Side-chain preferences of a minibinder against a HIT family hydrolase

The starting design is a 68-residue minibinder that lays two helices against its target, a protein from the group comprising diadenosine tetraphosphate (Ap4A) hydrolase and other HIT family hydrolases.

Target sequence: MKKEDCIFCKIAGGEIPSNTIYENSEFKVIMDIAPASKGHVLIIPKEHFKDIYEIDAITAGKLFQLATVVARALKEVLHCDGLNVLQNNGLIAGQTVYHFHMHLIPRYEGDDVTIGWKEHSTEDIDMEQLRQDIKKAL

Starting binder sequence: GPLTPAERYYLRIAERHYRYLERRYAAYIELFIKQLAGSENFEASVAKLRAFAARMLRSFARQAGVKV

In silico complex, binder last:
Amino acid sequence: MKKEDCIFCKIAGGEIPSNTIYENSEFKVIMDIAPASKGHVLIIPKEHFKDIYEIDAITAGKLFQLATVVARALKEVLHCDGLNVLQNNGLIAGQTVYHFHMHLIPRYEGDDVTIGWKEHSTEDIDMEQLRQDIKKAL
Amino acid sequence: GPLTPAERYYLRIAERHYRYLERRYAAYIELFIKQLAGSENFEASVAKLRAFAARMLRSFARQAGVKV
């Protein structure tokens, strides 16, 4: 069910125009309107899922299959040196539109895209207990 | 009471995302104007899109605690 107050639902449904590069019954692939790099695209399901916790496994699988096709096309056209595939869940992780969307971000030597983290020691982490707890929750 | 360090950090991120969304809505409105100028009911459609963007920005600000 499309959410009445979701810009990506409106874009996916055609109410708001986009620079669309591919569309089928379930997905729309668009150029990001404010790209991180040349060729930055989004893959957006037409059905409204907020995040990774709401999207069903079958739709998520189909979306990733489409991502491999789009990624190959980006590499052929742009000759990028790398690619980030990124999907954010929650404000702290960088999600600003609460409609599931996957970023494909072409990378070039010397670009100014910032994706990374500070590495931390595991010294203060009971890794075995954490491993068992996560395993049990699967 | 005063905000905790964690609350200040969250608010700073939320304010940054609000400004990012503001720029993105403006960009989508510009794309609409560029692609659909001259269409039937164009002026009314632009007005509706601007009103939608304003509502969504206000909704985000209220939900995230951003002052605008």

Helix 1 supplies most of the interface. Its Tyr10, His17 and Leu21 lie along target residues Leu91 to Thr96, its Arg24 forms a salt bridge with target Asp32, and its Tyr28 sits among the target's Ile7, Ile11, Ile16 and Ile33. From helix 2, Phe52 and Met56 meet the region around target Asp5, and Phe60 lies near target Leu91. All structures and outcomes here are predictions, with no affinity measurements behind them. Each mutant is made from, and compared with, the current lead, the best design up to that point.

The first mutant, A64H, changes a helix 2 alanine that has no lasting contact with the target. It ranks far better and becomes the current lead. His64 rests against target Leu91 and hydrogen bonds to target Tyr98, while binder Tyr9 picks up target Ile92. The imidazole probably spans a gap that a methyl group cannot, offering both a flat face and a polar nitrogen.

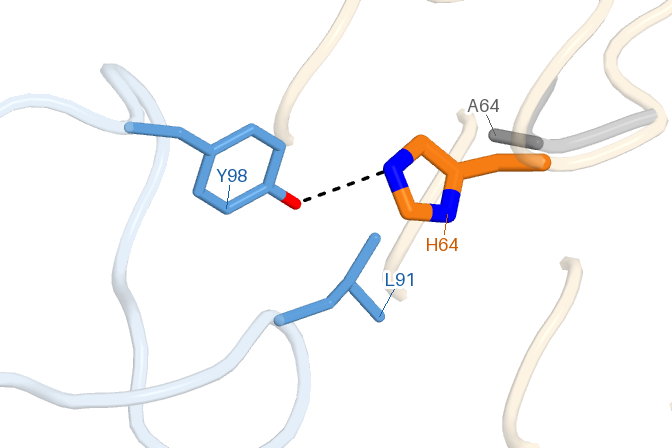
A64H beside target Leu91 and Tyr98, with the old side chain in gray, the new one in orange and target residues in blue. Only one of the repeated predictions is pictured each time, with dashes for its possible hydrogen bonds; the text follows the consensus of the predictions, so the two can differ.

H64M exchanges that histidine, with its Leu91 contact and Tyr98 hydrogen bond, for methionine. Predicted affinity is far lower. Met64 touches target Tyr98 but keeps neither original interaction, and binder Tyr9 leaves target Ile92. Simply reaching the target with a flexible, nonpolar chain appears to be insufficient.

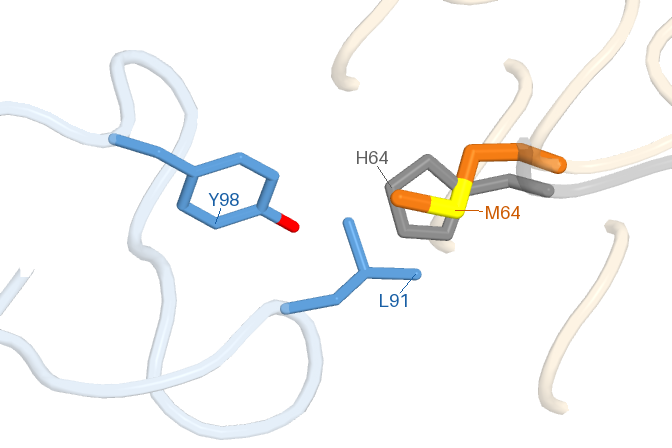
H64M with target Leu91 and Tyr98.

In helix 1, Q35R replaces a glutamine that only grazes target Pro17 and Asn19. The mutant outperforms the current lead in silico, and the replacement is carried forward. Arg35 hydrogen bonds to target Asn19 and the backbone of target Ser18, although binder Tyr28 loses target Ile16. Arginine's length and multiple donors likely suit the acceptors of this loop.

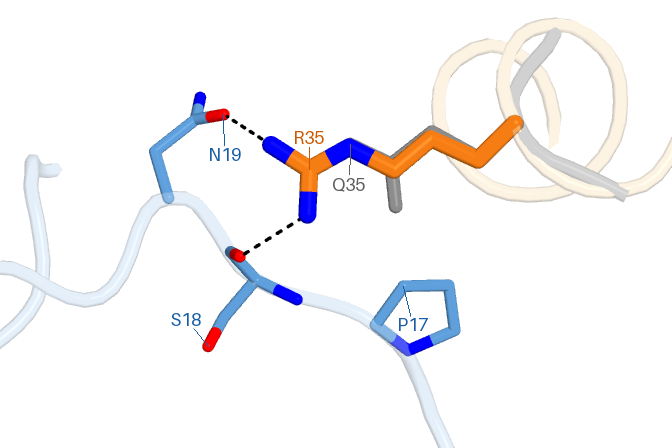
Q35R next to target Pro17, Ser18 and Asn19.

F60L shrinks a helix 2 phenylalanine that is in light contact with target Leu91, Thr96 and Tyr98. It ranks far worse. Leu60 finds no persistent partner, and the hydrogen bond from binder His64 to target Tyr98 disappears. The ring may support that neighboring interaction, which would make it more important than its own contacts suggest.

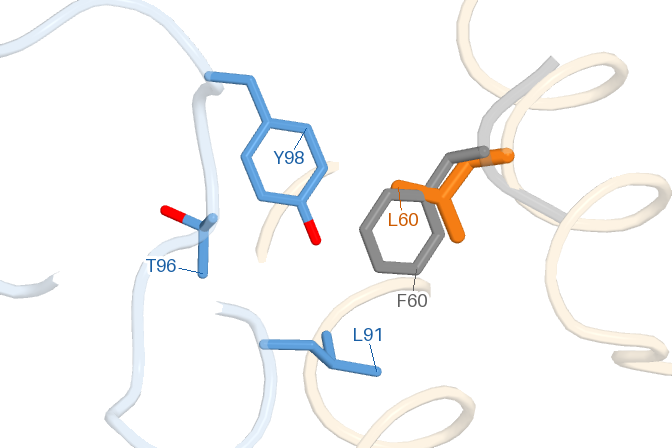
F60L with target Leu91, Thr96 and Tyr98.

A14K/F52L alters both helices, at an alanine that brushes target Leu91 and a phenylalanine that lies against target Asp5, Ile7 and Lys10. The pair is far inferior by the score. Lys14 reaches target Leu91, but binder Tyr10 and Ile13 lose that residue and Tyr9 loses target Ile92. Leu52 gives up target Ile7, which binder Met56 now touches. Crowding by the lysine or loss of the ring could be responsible, and this mutant cannot separate the two.

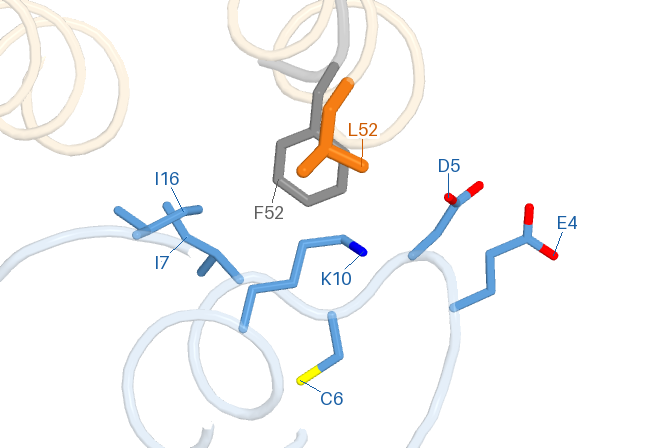
F52L among target residues including Asp5, Ile7 and Lys10.

Y10R puts arginine in place of a helix 1 tyrosine resting on target Leu91 and Ile92. Predicted affinity is essentially unchanged, so the current lead stays. Arg10 touches the same residues, presumably using its aliphatic stem in place of the ring.

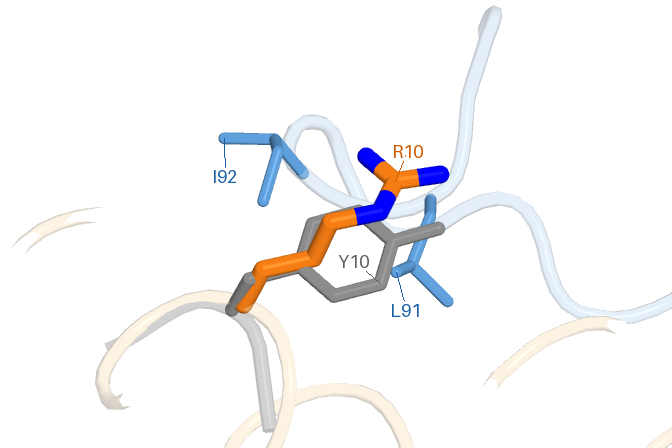
Y10R beside target Leu91 and Ile92.

Midway along helix 1, L21F enlarges a leucine that contacts target Thr96. The replacement is predicted to destabilize the complex greatly. Phe21 keeps that contact and adds target Val97, so the contacts do not explain the drop. A rigid ring may fit poorly against this loop.

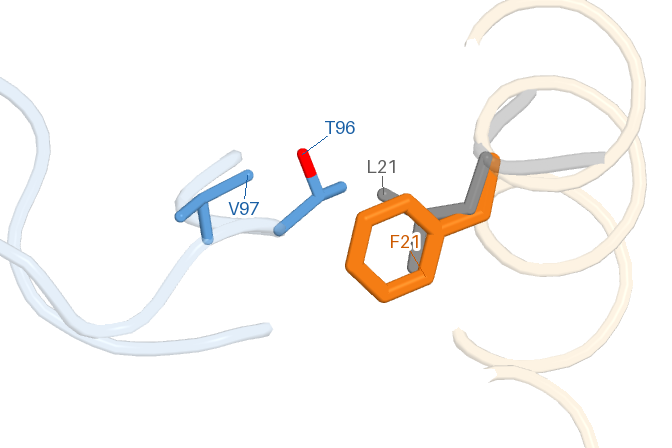
L21F with target Thr96 and Val97.

Y10F removes just the hydroxyl from the binder tyrosine that meets target Leu91 and Ile92. This mutant ranks worse. Phe10 retains only Leu91, while binder Arg24 loses target Ala34 and binder Tyr28 regains target Ile16. Since tyrosine and arginine both reach target Ile92, the position may prefer a long side chain with a polar tip.

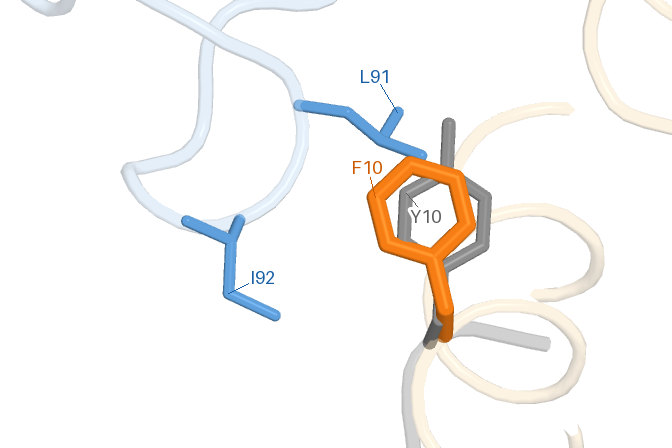
Y10F beside target Leu91 and Ile92.

R35M substitutes methionine for the arginine that hydrogen bonds to target Ser18 and Asn19. It underperforms by a wide margin in silico. The binder cannot be placed reliably on the target, so there are no new contacts to interpret. A plausible cause is that the methionine side chain has length but no hydrogen bond donors.

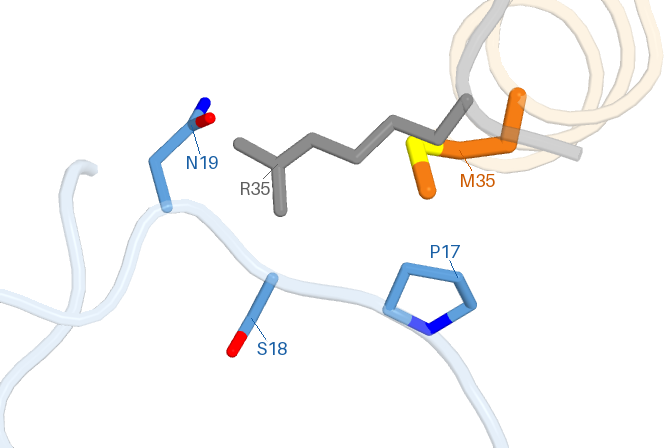
R35M with target Pro17, Ser18 and Asn19.

A14V/H64D changes the alanine at the edge of target Leu91 together with the histidine that engages target Leu91 and Tyr98. Predicted affinity is much lower, and the binding arrangement is again uncertain. A short, charged aspartate seems ill suited to a leucine and an aromatic ring, but the branched valine could also contribute.

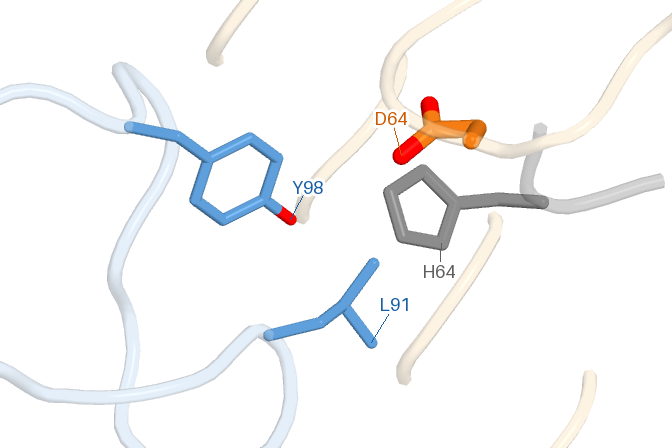
H64D near target Leu91 and Tyr98, with the mutant laid onto the earlier design's pose.

In helix 2, M56F replaces a methionine lying against target Asp5. The mutant is far inferior by the score. Phe56 makes only glancing contact with target Asp5 and Thr96, suggesting that a bulky ring cannot follow the path of the flexible chain.

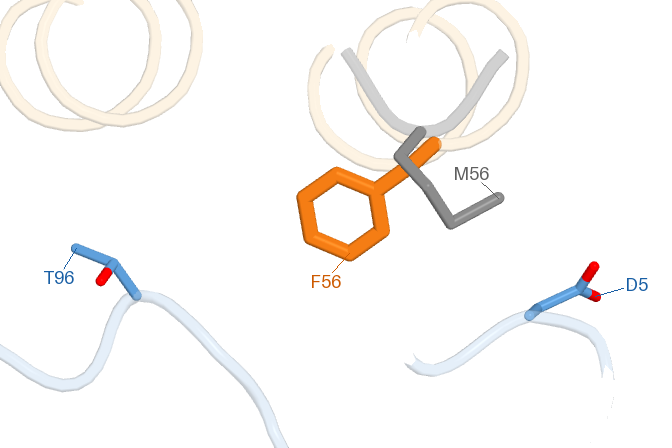
M56F with target Asp5 and Thr96.

Y10R/R24L revisits the tyrosine on target Leu91 and Ile92 and also removes the arginine that pairs with target Asp32 and touches Ile33 and Ala34. The combination is predicted to stabilize the complex, and both replacements enter the current lead. Arg10 keeps the tyrosine's partners, while Leu24 merely skims target Ile33 and Val97. Binder Tyr28 regains target Ile16, and binder Phe60 settles against target Tyr98. Because Y10R alone is neutral, R24L is the likelier source of the gain, though the two may cooperate. An exposed salt bridge often contributes little, and leucine may let the neighboring aromatics seat better.

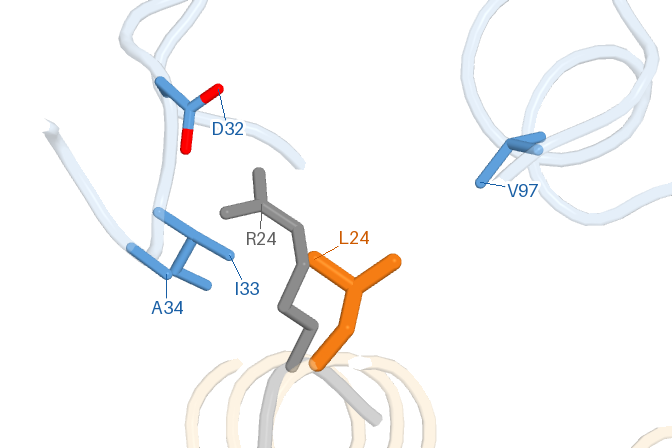
R24L among target Asp32, Ile33, Ala34 and Val97.

H17N shortens a helix 1 histidine that contacts target Leu91, Gly94 and Thr96. It ranks about level with the current lead and is not adopted. Asn17 keeps Leu91 and Thr96 but not Gly94, and binder Leu36 gains target Pro17. A smaller polar side chain appears adequate here.

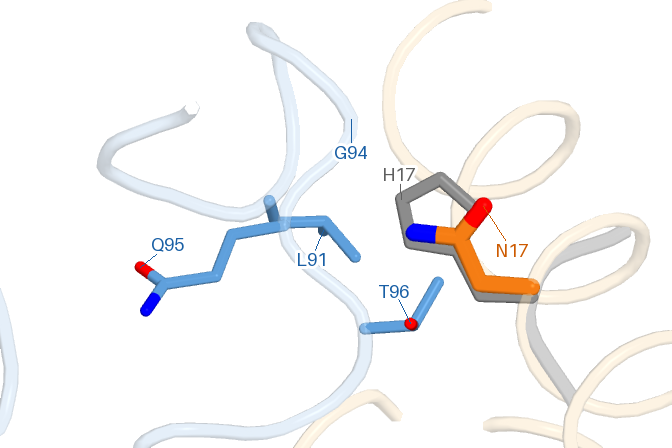
H17N with target Leu91, Gly94, Gln95 and Thr96.

A14Y/R35N replaces the alanine that now sits against target Leu91 and the arginine bonded to target Ser18 and Asn19. The result ranks far worse. Tyr14 still touches target Leu91, but binder Arg10 loses both that residue and Ile92, and binder Phe60 loses target Tyr98. Asn35 meets target Pro17 without making the arginine's hydrogen bonds. Asparagine is probably too short, and the tyrosine may displace its neighbor, so either could account for the decline.

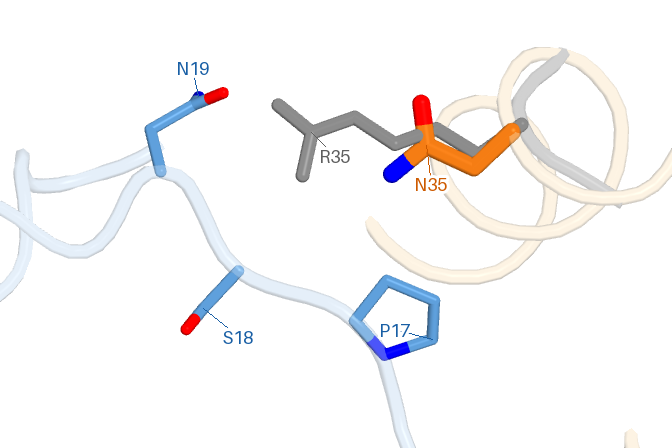
R35N next to target Pro17, Ser18 and Asn19.

M56Q trades the methionine on target Asp5 for a polar chain of similar length. Predicted affinity hardly moves, and methionine is retained. Gln56 keeps the contact and adds a hydrogen bond to the Asp5 backbone, while binder Phe60 loses target Tyr98. The new bond may only repay the cost of desolvating the amide. Alongside M56F, this suggests that a slim shape matters more than polarity.

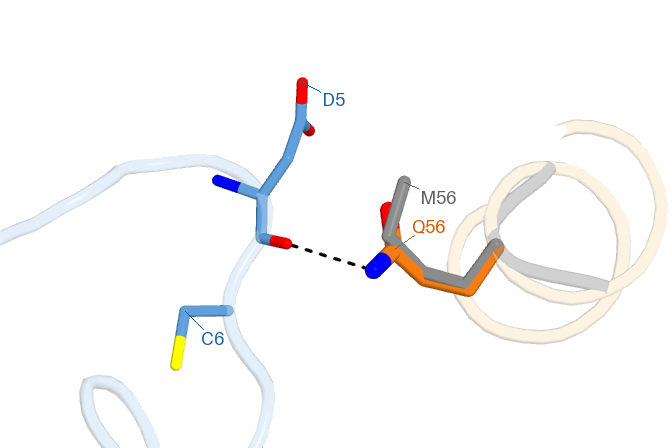
M56Q with target Asp5 and Cys6.

I13F/R35V changes a helix 1 isoleucine on target Leu91 along with the arginine that reaches target Ser18 and Asn19. It is predicted to destabilize the complex severely. Phe13 covers target Leu91 and Ile92, and both Val35 and binder Leu36 touch target Pro17. The loop hydrogen bonds are gone, as are the contacts of binder Ala14 with target Leu91 and binder Phe60 with target Tyr98. Given R35M, losing the arginine is a likely cause, although Phe13 may share the blame.

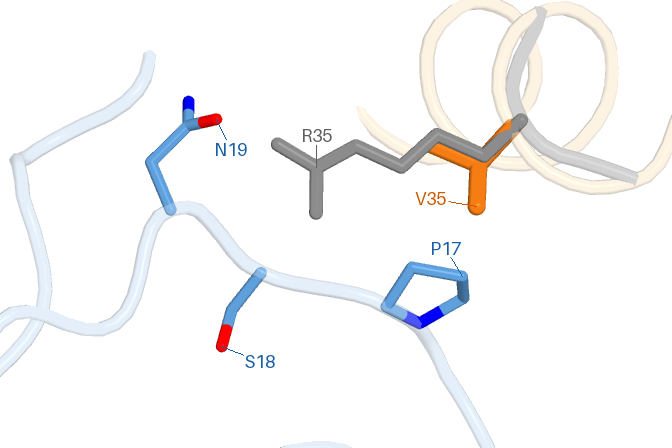
R35V beside target Pro17, Ser18 and Asn19.

I13F/H64F pairs the same replacement beside target Leu91 with a change to the histidine that touches Leu91 and hydrogen bonds to target Tyr98. The mutant underperforms in silico. Phe13 again adds target Ile92, and Phe64 contacts both of the histidine's partners but cannot form its hydrogen bond. Binder Phe60 also loses target Tyr98. A ring at position 64 may preserve part of histidine's role, but neither replacement is tested alone.

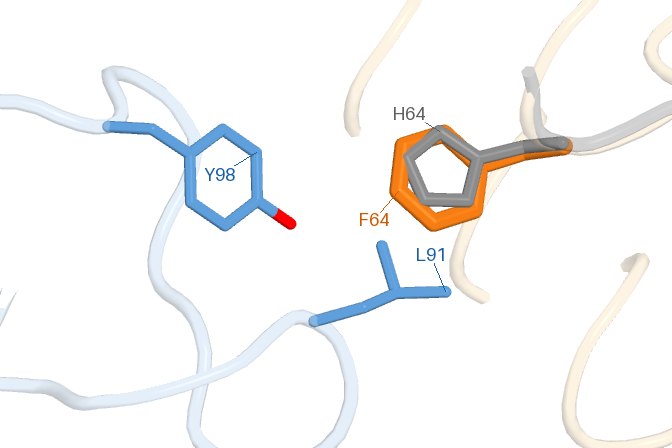
H64F with target Leu91 and Tyr98.

F52M replaces the helix 2 ring that spans target Asp5, Cys6, Ile7 and Lys10. It is comparable by the score, leaving the current lead in place. Met52 holds only Lys10, but binder Met56 takes up target Cys6 and Ile7, which may compensate for the missing ring.

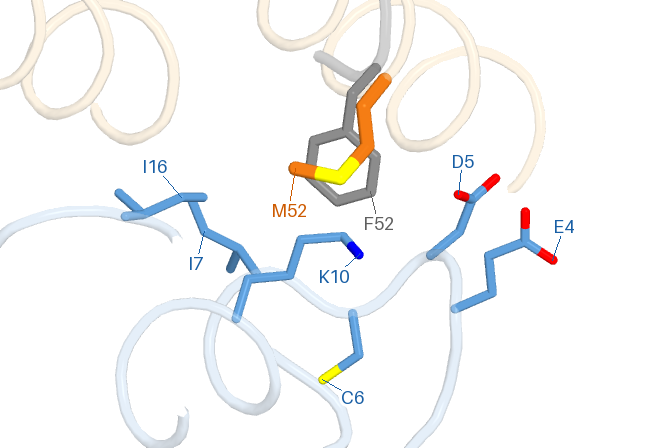
F52M among target residues including Asp5, Cys6, Ile7 and Lys10.

The best design overall carries Y10R/R24L/Q35R/A64H. It ranks far better than the start, and its interface is predicted with confidence.

Final binder sequence: GPLTPAERYRLRIAERHYRYLERLYAAYIELFIKRLAGSENFEASVAKLRAFAARMLRSFARQHGVKV

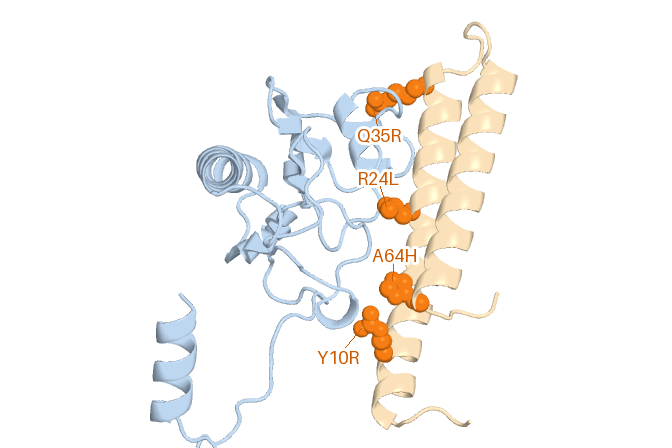
The final complex, with the target in pale blue, the binder in pale orange and side chains that differ from the start as orange spheres.

The predictions favor a largely hydrophobic interface with hydrogen bonds on its flanks. On the binder, His64 offers a polar ring to target Leu91 and Tyr98, apparently supported by an aromatic Phe60, and Arg35 offers a long donor to target Ser18 and Asn19. Between them, binder position 21 favors leucine over phenylalanine, and position 56 favors a slender chain such as methionine or glutamine. Binder Tyr28 occupies the target's isoleucine cluster, though no mutant tests it.

There is more latitude at binder position 10 (tyrosine or arginine), 17 (histidine or asparagine) and 52 (phenylalanine or methionine), and the salt bridge from position 24 appears dispensable. The predictions disfavor giving up His64 or Arg35, shrinking Phe60, and placing phenylalanine at 10, 21 or 56. Alanine remains the cautious choice at position 14, where larger residues fare poorly but are only tried alongside other replacements.